User: The target is the cyanophage baseplate Pam3 plug gp18 domain-containing protein, from Enterobacterales.

Target sequence: MLSINEIPLSADNQQFSIAIAGASYKMAVSWRDPVWCLDLFRDDSTPLALALPLVSGADLLAQHIYLNLGFALVVGTDIVGQENPTKTDLGITSHLYVVTE

Starting minibinder: NNMKRTLKNGILTVEIDKEELKEIKKEYVKEYGLKDEPSDSFEDKILKVLFLLEDLGEFRKEKEKELEQ

This is the structural model for those sequences.
């Protein structure tokens, strides 16, 4: 069974806690012109992956497989051919997803 | 149809079983001219998810139109 779950975002700098596959993490999402960036932390605030650009077409954690997190982060947009979320469309027509097994 | 797609409060959830993943793998190979990979690794499954992302955008648009009516 493969599950894809949207992580609800808004077009604002934000920080939140999230449970993924039975473990707790923290995320910070911030606009770093010209892209949104995501920082991923363990629940105790230990950094896991920093300044991940929100771009479509790849697992954001592809260079962090060594962490053995057991999930992927992917970006989708509702507009065909759009590569990156814009400053204003994050969480509206562009979406962050977590993929678990 | 084994794939389950749900849009609730603007939040999309998809569950894909092994049979549906096999069908997506065949379509992915056909569309991109790639070798049919026997691997069930998580990394190969993520490639299939990336292939499906446009379809998820279409599903969202259809569900949003239904809610507006």
């Amino acid at each position: 069974m493969l599950s894809i779950n949207e992580i609800p975002l808004s077009a604002d700098n934000q920080q939140f806690s999230i449970a993924i596959a039975g473990a707790s993490y923290k995320m910070a999402v911030s606009w770093r012109d010209p892209v949104w960036c995501l920082d991923l932390f363990r629940d105790d605030s230990t950094p896991l992956a920093l300044a991940l650009p929100l771009v479509s077409g790849a697992d954001l954690l592809a260079q962090h497989i060594y962490l053995n997190l057991g999930f992927a982060l992917v970006v989708g947009t509702d507009i065909v051919g759009q590569e990156n979320p814009t400053k204003t469309d994050l969480g509206i027509t562009s979406h962050l997803y977590v993929v678990t097994e | 149809n084994n794939m389950k797609r749900t849009l609730k409060n603007g939040i999309l959830t998809v569950e894909i079983d092994k049979e549906e993943l096999k069908e997506i793998k065949k379509e992915y190979v056909k569309e991109y001219g790639l070798k049919d990979e026997p691997s069930d690794s998580f990394e190969d499954k993520i490639l299939k998810v990336l292939f499906l992302l446009e379809d998820l955008g279409e599903f969202r648009k259809e569900k949003e139109k239904e809610l507006e009516q």

All structures and binding effects here are predictions, so they may be mistaken.

What happens in the first step, with binder changes T13M, D17W and R60N?

Model: Computed binding goes down, so the starting design stays. The variant has no reliable pose. Binder T13 and D17 only graze the target, but R60, in helix 2, forms salt bridges with target E6 and D78 and hydrogen bonds with H95 and Y97. A short, neutral asparagine probably cannot replace it, though the changes are not tested separately.

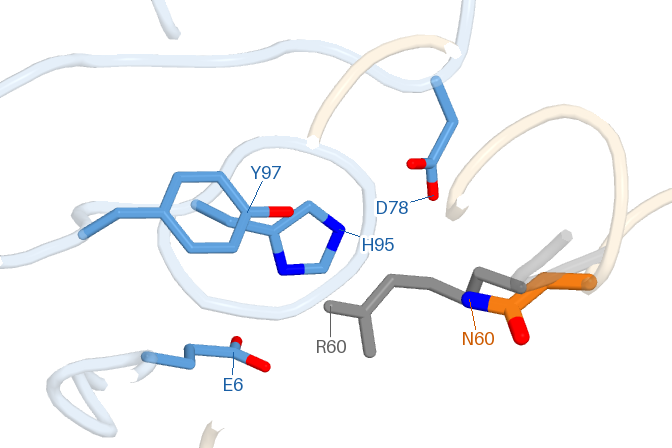
R60N, overlaid on the earlier pose, near target E6, D78, H95 and Y97, with the old side chain gray, the new one orange and the target blue. These views use one predicted model apiece and draw its polar contacts as dashes; only those that persist from model to model count as bonds in the text.

User: What about L47K and L53M, both in helix 2?

Model: The calculation strongly favors them, and both carry forward. Binder position 47 has no lasting contact either way. L53 rests on target Y97, while M53 also reaches V74, so flexible methionine may fit this hydrophobic surface better. Elsewhere, binder T13 gains contact with target N5, and binder K45 stops packing against target E101. Neither change can take sole credit.

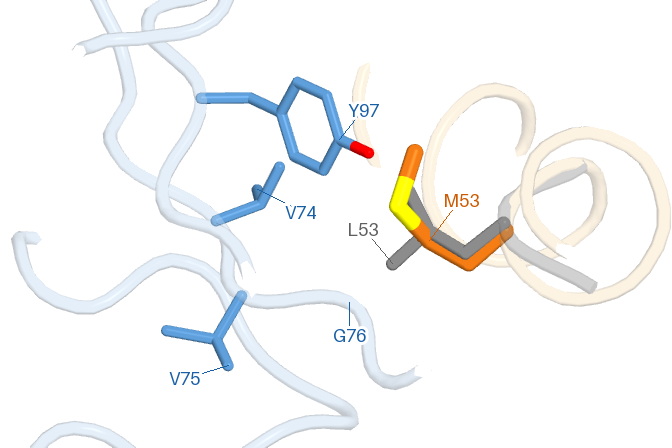
L53M with target V74, V75, G76 and Y97.

User: And L12M, E15R and L56S?

Model: They are predicted to destabilize the complex greatly relative to the best design so far, and the binder's placement becomes uncertain. In binder strand 2, L12 makes backbone hydrogen bonds with target E6 and leans on Y97, while E15 touches target M1. Binder L56 just brushes target I4. Disturbed packing around the paired strands is one possible cause.

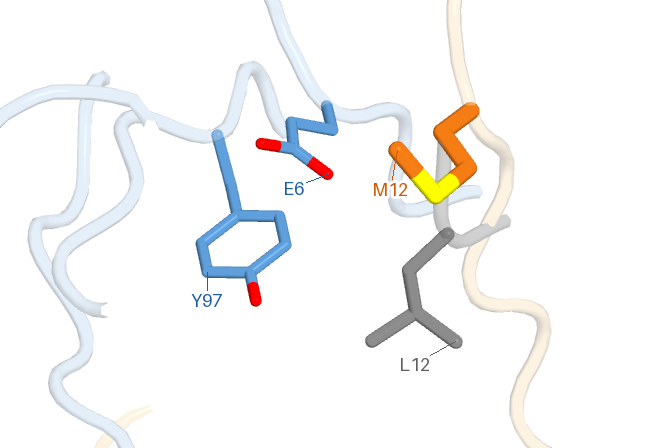
L12M beside target E6 and Y97.

User: How does V49M fare by itself?

Model: Computed binding drops sharply, with no dependable pose. Binder V49 sits in helix 2 against target I4 and V99. Compact valine suits these nonpolar strand residues, and methionine is probably too long for the space.

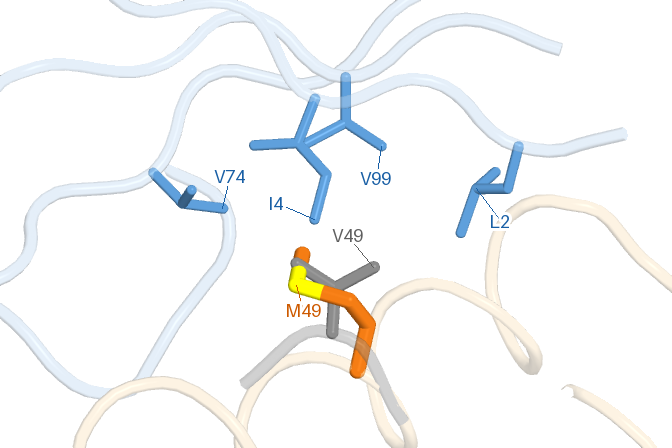
V49M among target L2, I4, V74 and V99.

User: What does F42L do?

Model: It is strongly disfavored by the calculation. Binder F42, in helix 2, lies against target F71, A72 and E101. Leucine keeps F71 and E101 but trades A72 for G70, and binder T13 loses target N5. Since this is a lone change, it suggests that the broad aromatic ring matters beyond being hydrophobic.

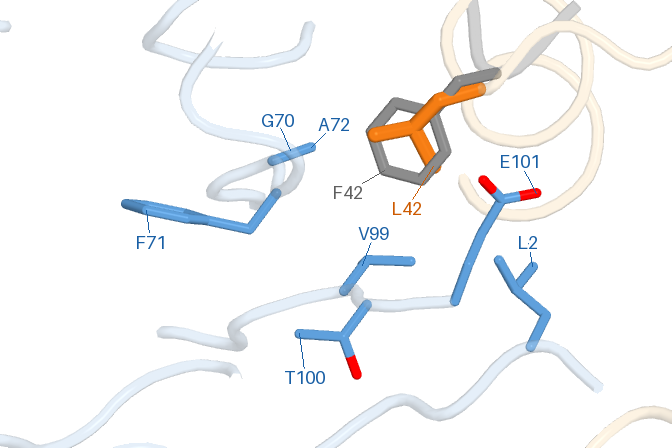
F42L with target G70, F71, A72 and E101.

User: Suppose helix 2 takes L56V and R60H.

Model: The pair is predicted to be very harmful, and no convincing pose emerges. Binder L56 has only a glancing contact with target I4, whereas R60 bridges target E6 and D78. Histidine is shorter and mostly uncharged, so losing those salt bridges is the likelier explanation.

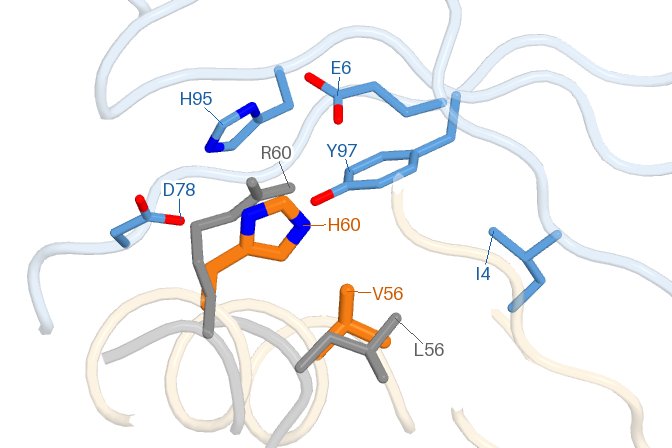
R60H and L56V near target I4, E6, D78, H95 and Y97.

User: What comes of L12I, T13Q and I46V?

Model: Computed binding falls steeply, leaving the pose unresolved. Beforehand, binder L12 touches target Y97, T13 touches target N5, and I46 in helix 2 touches target A72 and V99. Isoleucine branches closer to the backbone than leucine and may fit poorly at 12, but any of the three could be responsible.

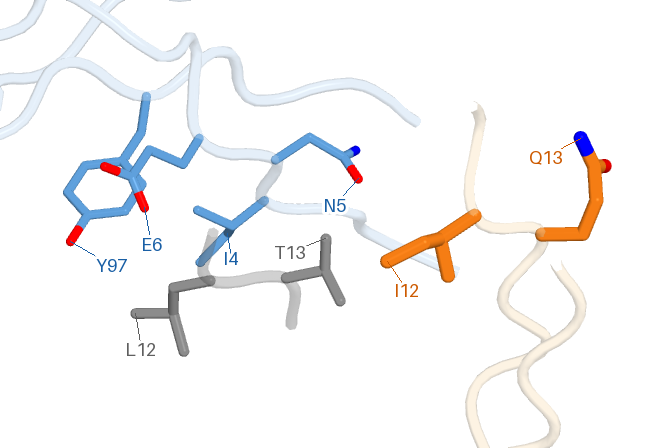
L12I and T13Q, overlaid on the earlier pose, with target I4, N5, E6 and Y97.

User: How about I16P, F42T and K61R?

Model: The calculation heavily disfavors them and cannot settle on a pose. Binder I16, in strand 2, pairs its backbone with target L2, and proline lacks the amide hydrogen that strand pairing uses. Threonine also removes the binder's ring from target F71 and A72. Either could outweigh the conservative change at binder K61, which contacts target D78.

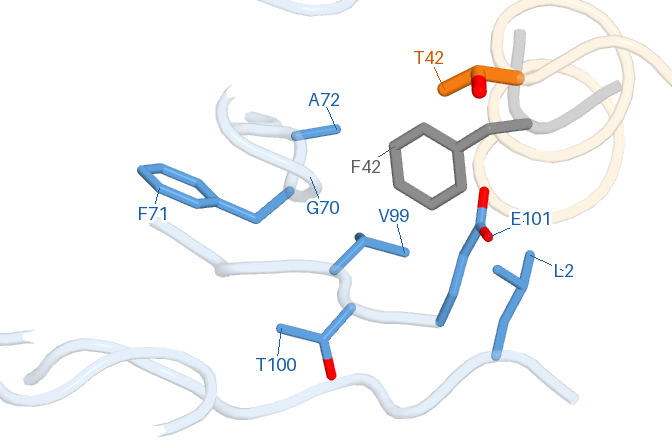
F42T beside target F71, A72 and E101.

User: What is the effect of N1S and K61I?

Model: They are predicted to be helpful and join the best design so far. Binder position 1, in a loop, makes no steady contact before or after. In helix 2, K61 packs against target D78 and hydrogen-bonds to its backbone, while I61 keeps only the packing. That bond seems dispensable, but the contacts do not explain the gain.

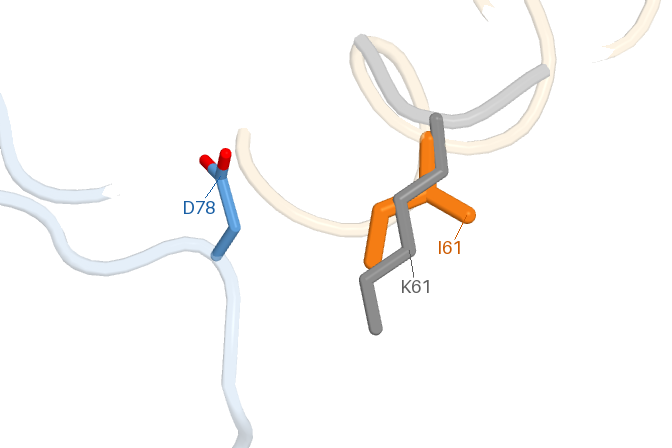
K61I next to target D78.

User: And G10E, in the loop before strand 2?

Model: It is predicted to destabilize the complex severely. Both residues merely skim target E6, and binder T13 even gains a hydrogen bond to target N5, so the contacts offer no clear reason. The loop may need glycine's backbone freedom, or the acidic E6 may repel glutamate.

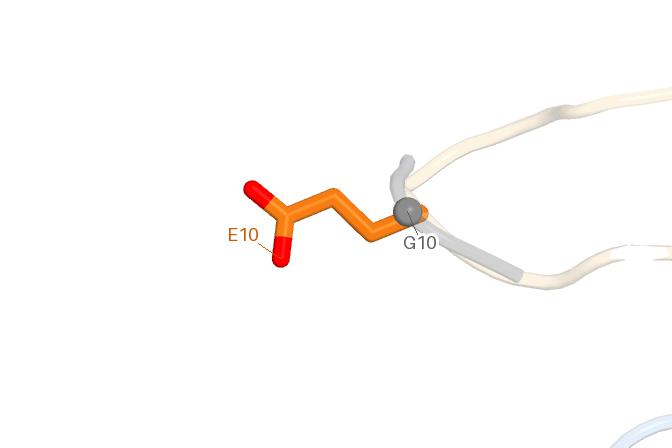
G10E, with no target residue near enough to draw.

User: What if E15L is combined with L21F?

Model: Computed binding goes far down. Binder position 15 shifts its contact from target M1 to S3, while position 21, in helix 1, touches target L2 with either side chain. The ring might crowd that spot, or leucine might suit the polar S3 poorly, but the contacts leave this open.

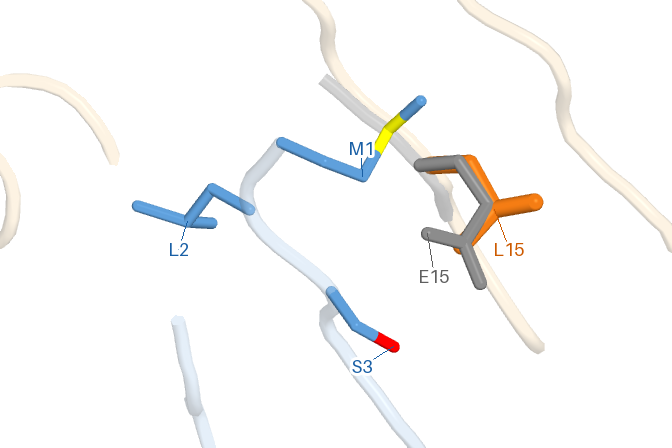
E15L with target M1, L2 and S3.

User: How do I11E, F42L and R60K turn out?

Model: They are strongly disfavored, with no trustworthy pose. Binder I11, in strand 2, rests on target P8, a nonpolar partner ill suited to glutamate. Lysine at 60 keeps the charge but offers fewer hydrogen bonds than arginine. F42L is already predicted to be very harmful alone, so this step says little about the other two.

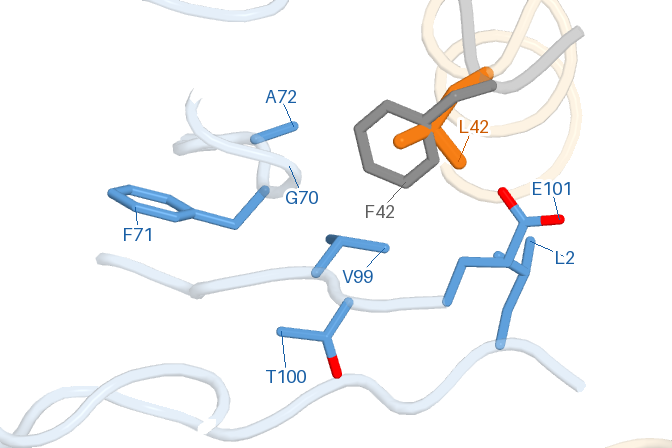
F42L near target F71, A72, V99 and E101.

User: What about R5K and G57A?

Model: They are predicted to be harmless but bring no clear gain, and are not kept. Binder position 5, in strand 1, has no steady contact either way. Binder G57, in helix 2, hardly reaches target T77 and D78, while alanine's methyl packs against D78. An added contact need not improve a design.

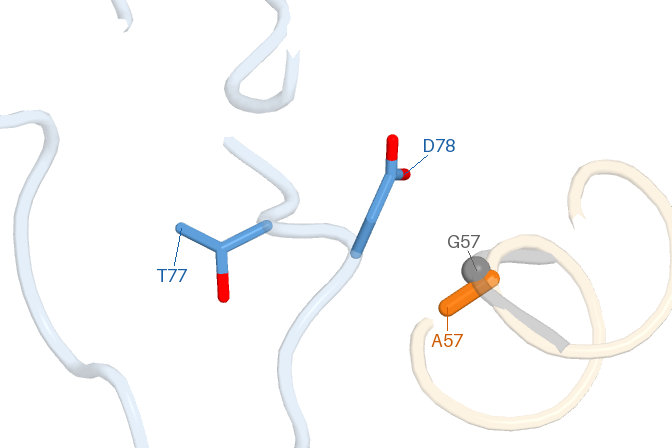
G57A beside target T77 and D78.

User: And F42M, E43G and K45M, all in helix 2?

Model: Computed binding goes down. Binder M42 keeps target E101 but loses F71 and A72, and G43 gives up target I65. M45 touches target L2 in place of lysine's salt bridge with E101. Binder K18 takes over that bridge, while binder E15 loses target M1. The missing ring may again matter, and glycine tends to weaken helices.

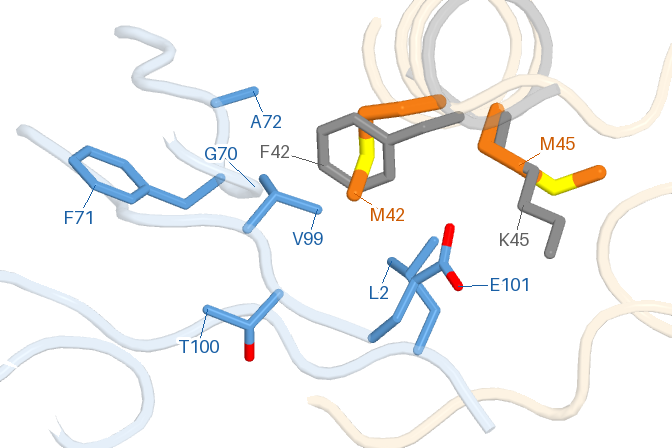
F42M and K45M with target L2, F71, A72 and E101.

User: What do I11K and L56M do?

Model: The predicted harm is large, and the pose is in doubt. Binder I11 packs against target P8, while L56 scarcely meets target I4. Both charged replacements at 11 occur in disfavored variants, hinting at a nonpolar preference, though neither is tested alone.

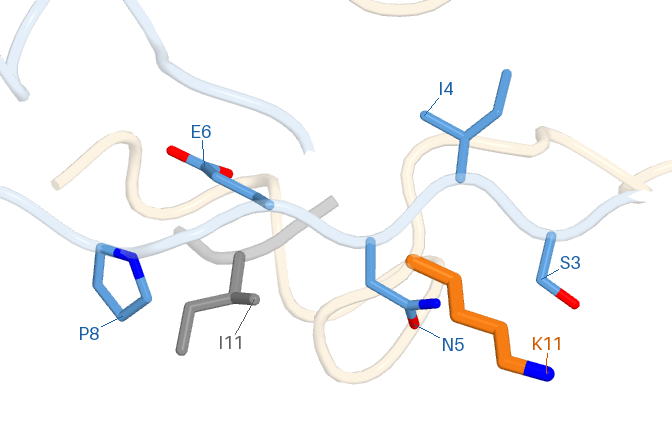
I11K, overlaid on the earlier pose, near target N5, E6 and P8.

User: How does the design respond to N9D, T13N and I46V?

Model: These are predicted to stabilize the complex, and all three carry forward. Binder loop position 9 stays without a steady contact. N13 hydrogen-bonds to target N5, where threonine only packs. V46 keeps target A72 but releases V99, and binder F42 gains target V99 and T100, perhaps using the freed space. The credit cannot be divided, but I46V is evidently tolerated here, which shifts suspicion for its earlier result toward L12I or T13Q.

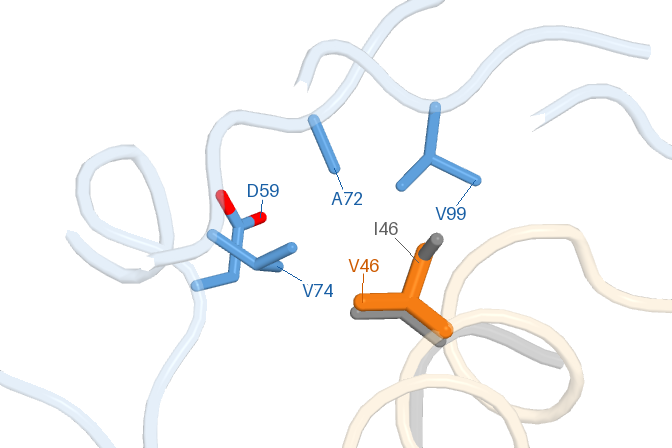
I46V with target A72, V74 and V99.

User: What about L12H, I16V and V49W?

Model: Computed binding plunges, and no credible pose remains. Binder L12 and I16 pack against target Y97 and L2, contacts that a polar histidine and a shorter valine could weaken. Tryptophan at 49 probably overfills the space by target I4 and V99, in line with V49M.

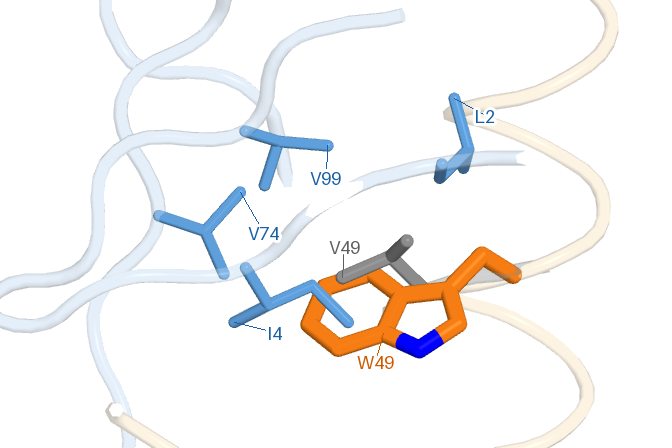
V49W among target L2, I4, V74 and V99.

User: And K48L, in helix 2?

Model: It is favored by the calculation and is kept. Neither residue holds a steady target contact. Elsewhere, binder I11 gains target E6, while binder E43 and I61 lose target I65 and D78, respectively. The benefit may be indirect, perhaps through the binder's own packing.

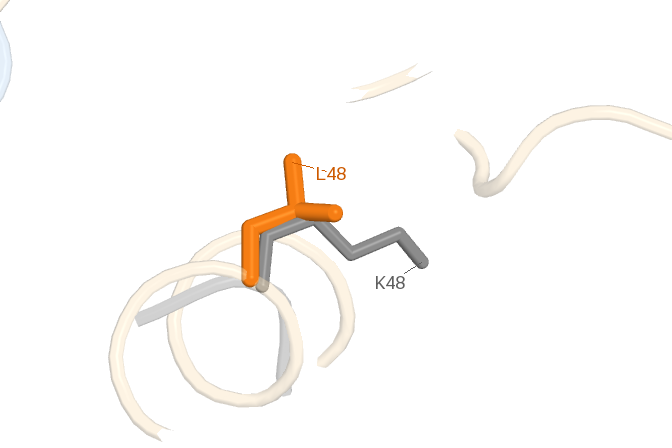
K48L, with no target residue within drawing range.

User: Which design is best overall, and what does this target want?

Model: The best carries N1S, N9D, T13N, I46V, L47K, K48L, L53M and K61I. Its predicted binding is far better than the starting design's, and its interface is modelled confidently.

Final sequence: SNMKRTLKDGILNVEIDKEELKEIKKEYVKEYGLKDEPSDSFEDKVKLVLFLMEDLGEFRIEKEKELEQ

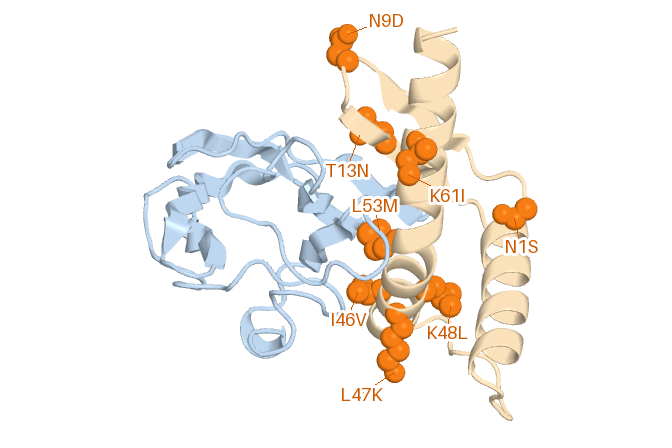
The final complex, with the target pale blue, the binder pale orange and side chains that differ from the start as orange spheres.

The predictions favor a binder strand whose L12, V14 and I16 pair through the backbone with target E6, I4 and L2. Nonpolar side chains suit these positions and binder 11, while asparagine at 13 can hydrogen-bond to target N5.

Along helix 2, they favor an aromatic ring at 42 against target F71 and A72, compact valines at 46 and 49, leucine at 50 by target V74, and methionine at 53 reaching target V74 and Y97. Binder K45 pairs with target E101, and R60 with target E6 and D78.

The clearest things to avoid, each disfavored alone, are leucine at binder 42, a longer side chain such as methionine at 49, and glutamate at 10. Replacing binder L12 or R60, putting a charge at 11 or putting proline in the strand also looks risky, though that evidence comes only from combined changes.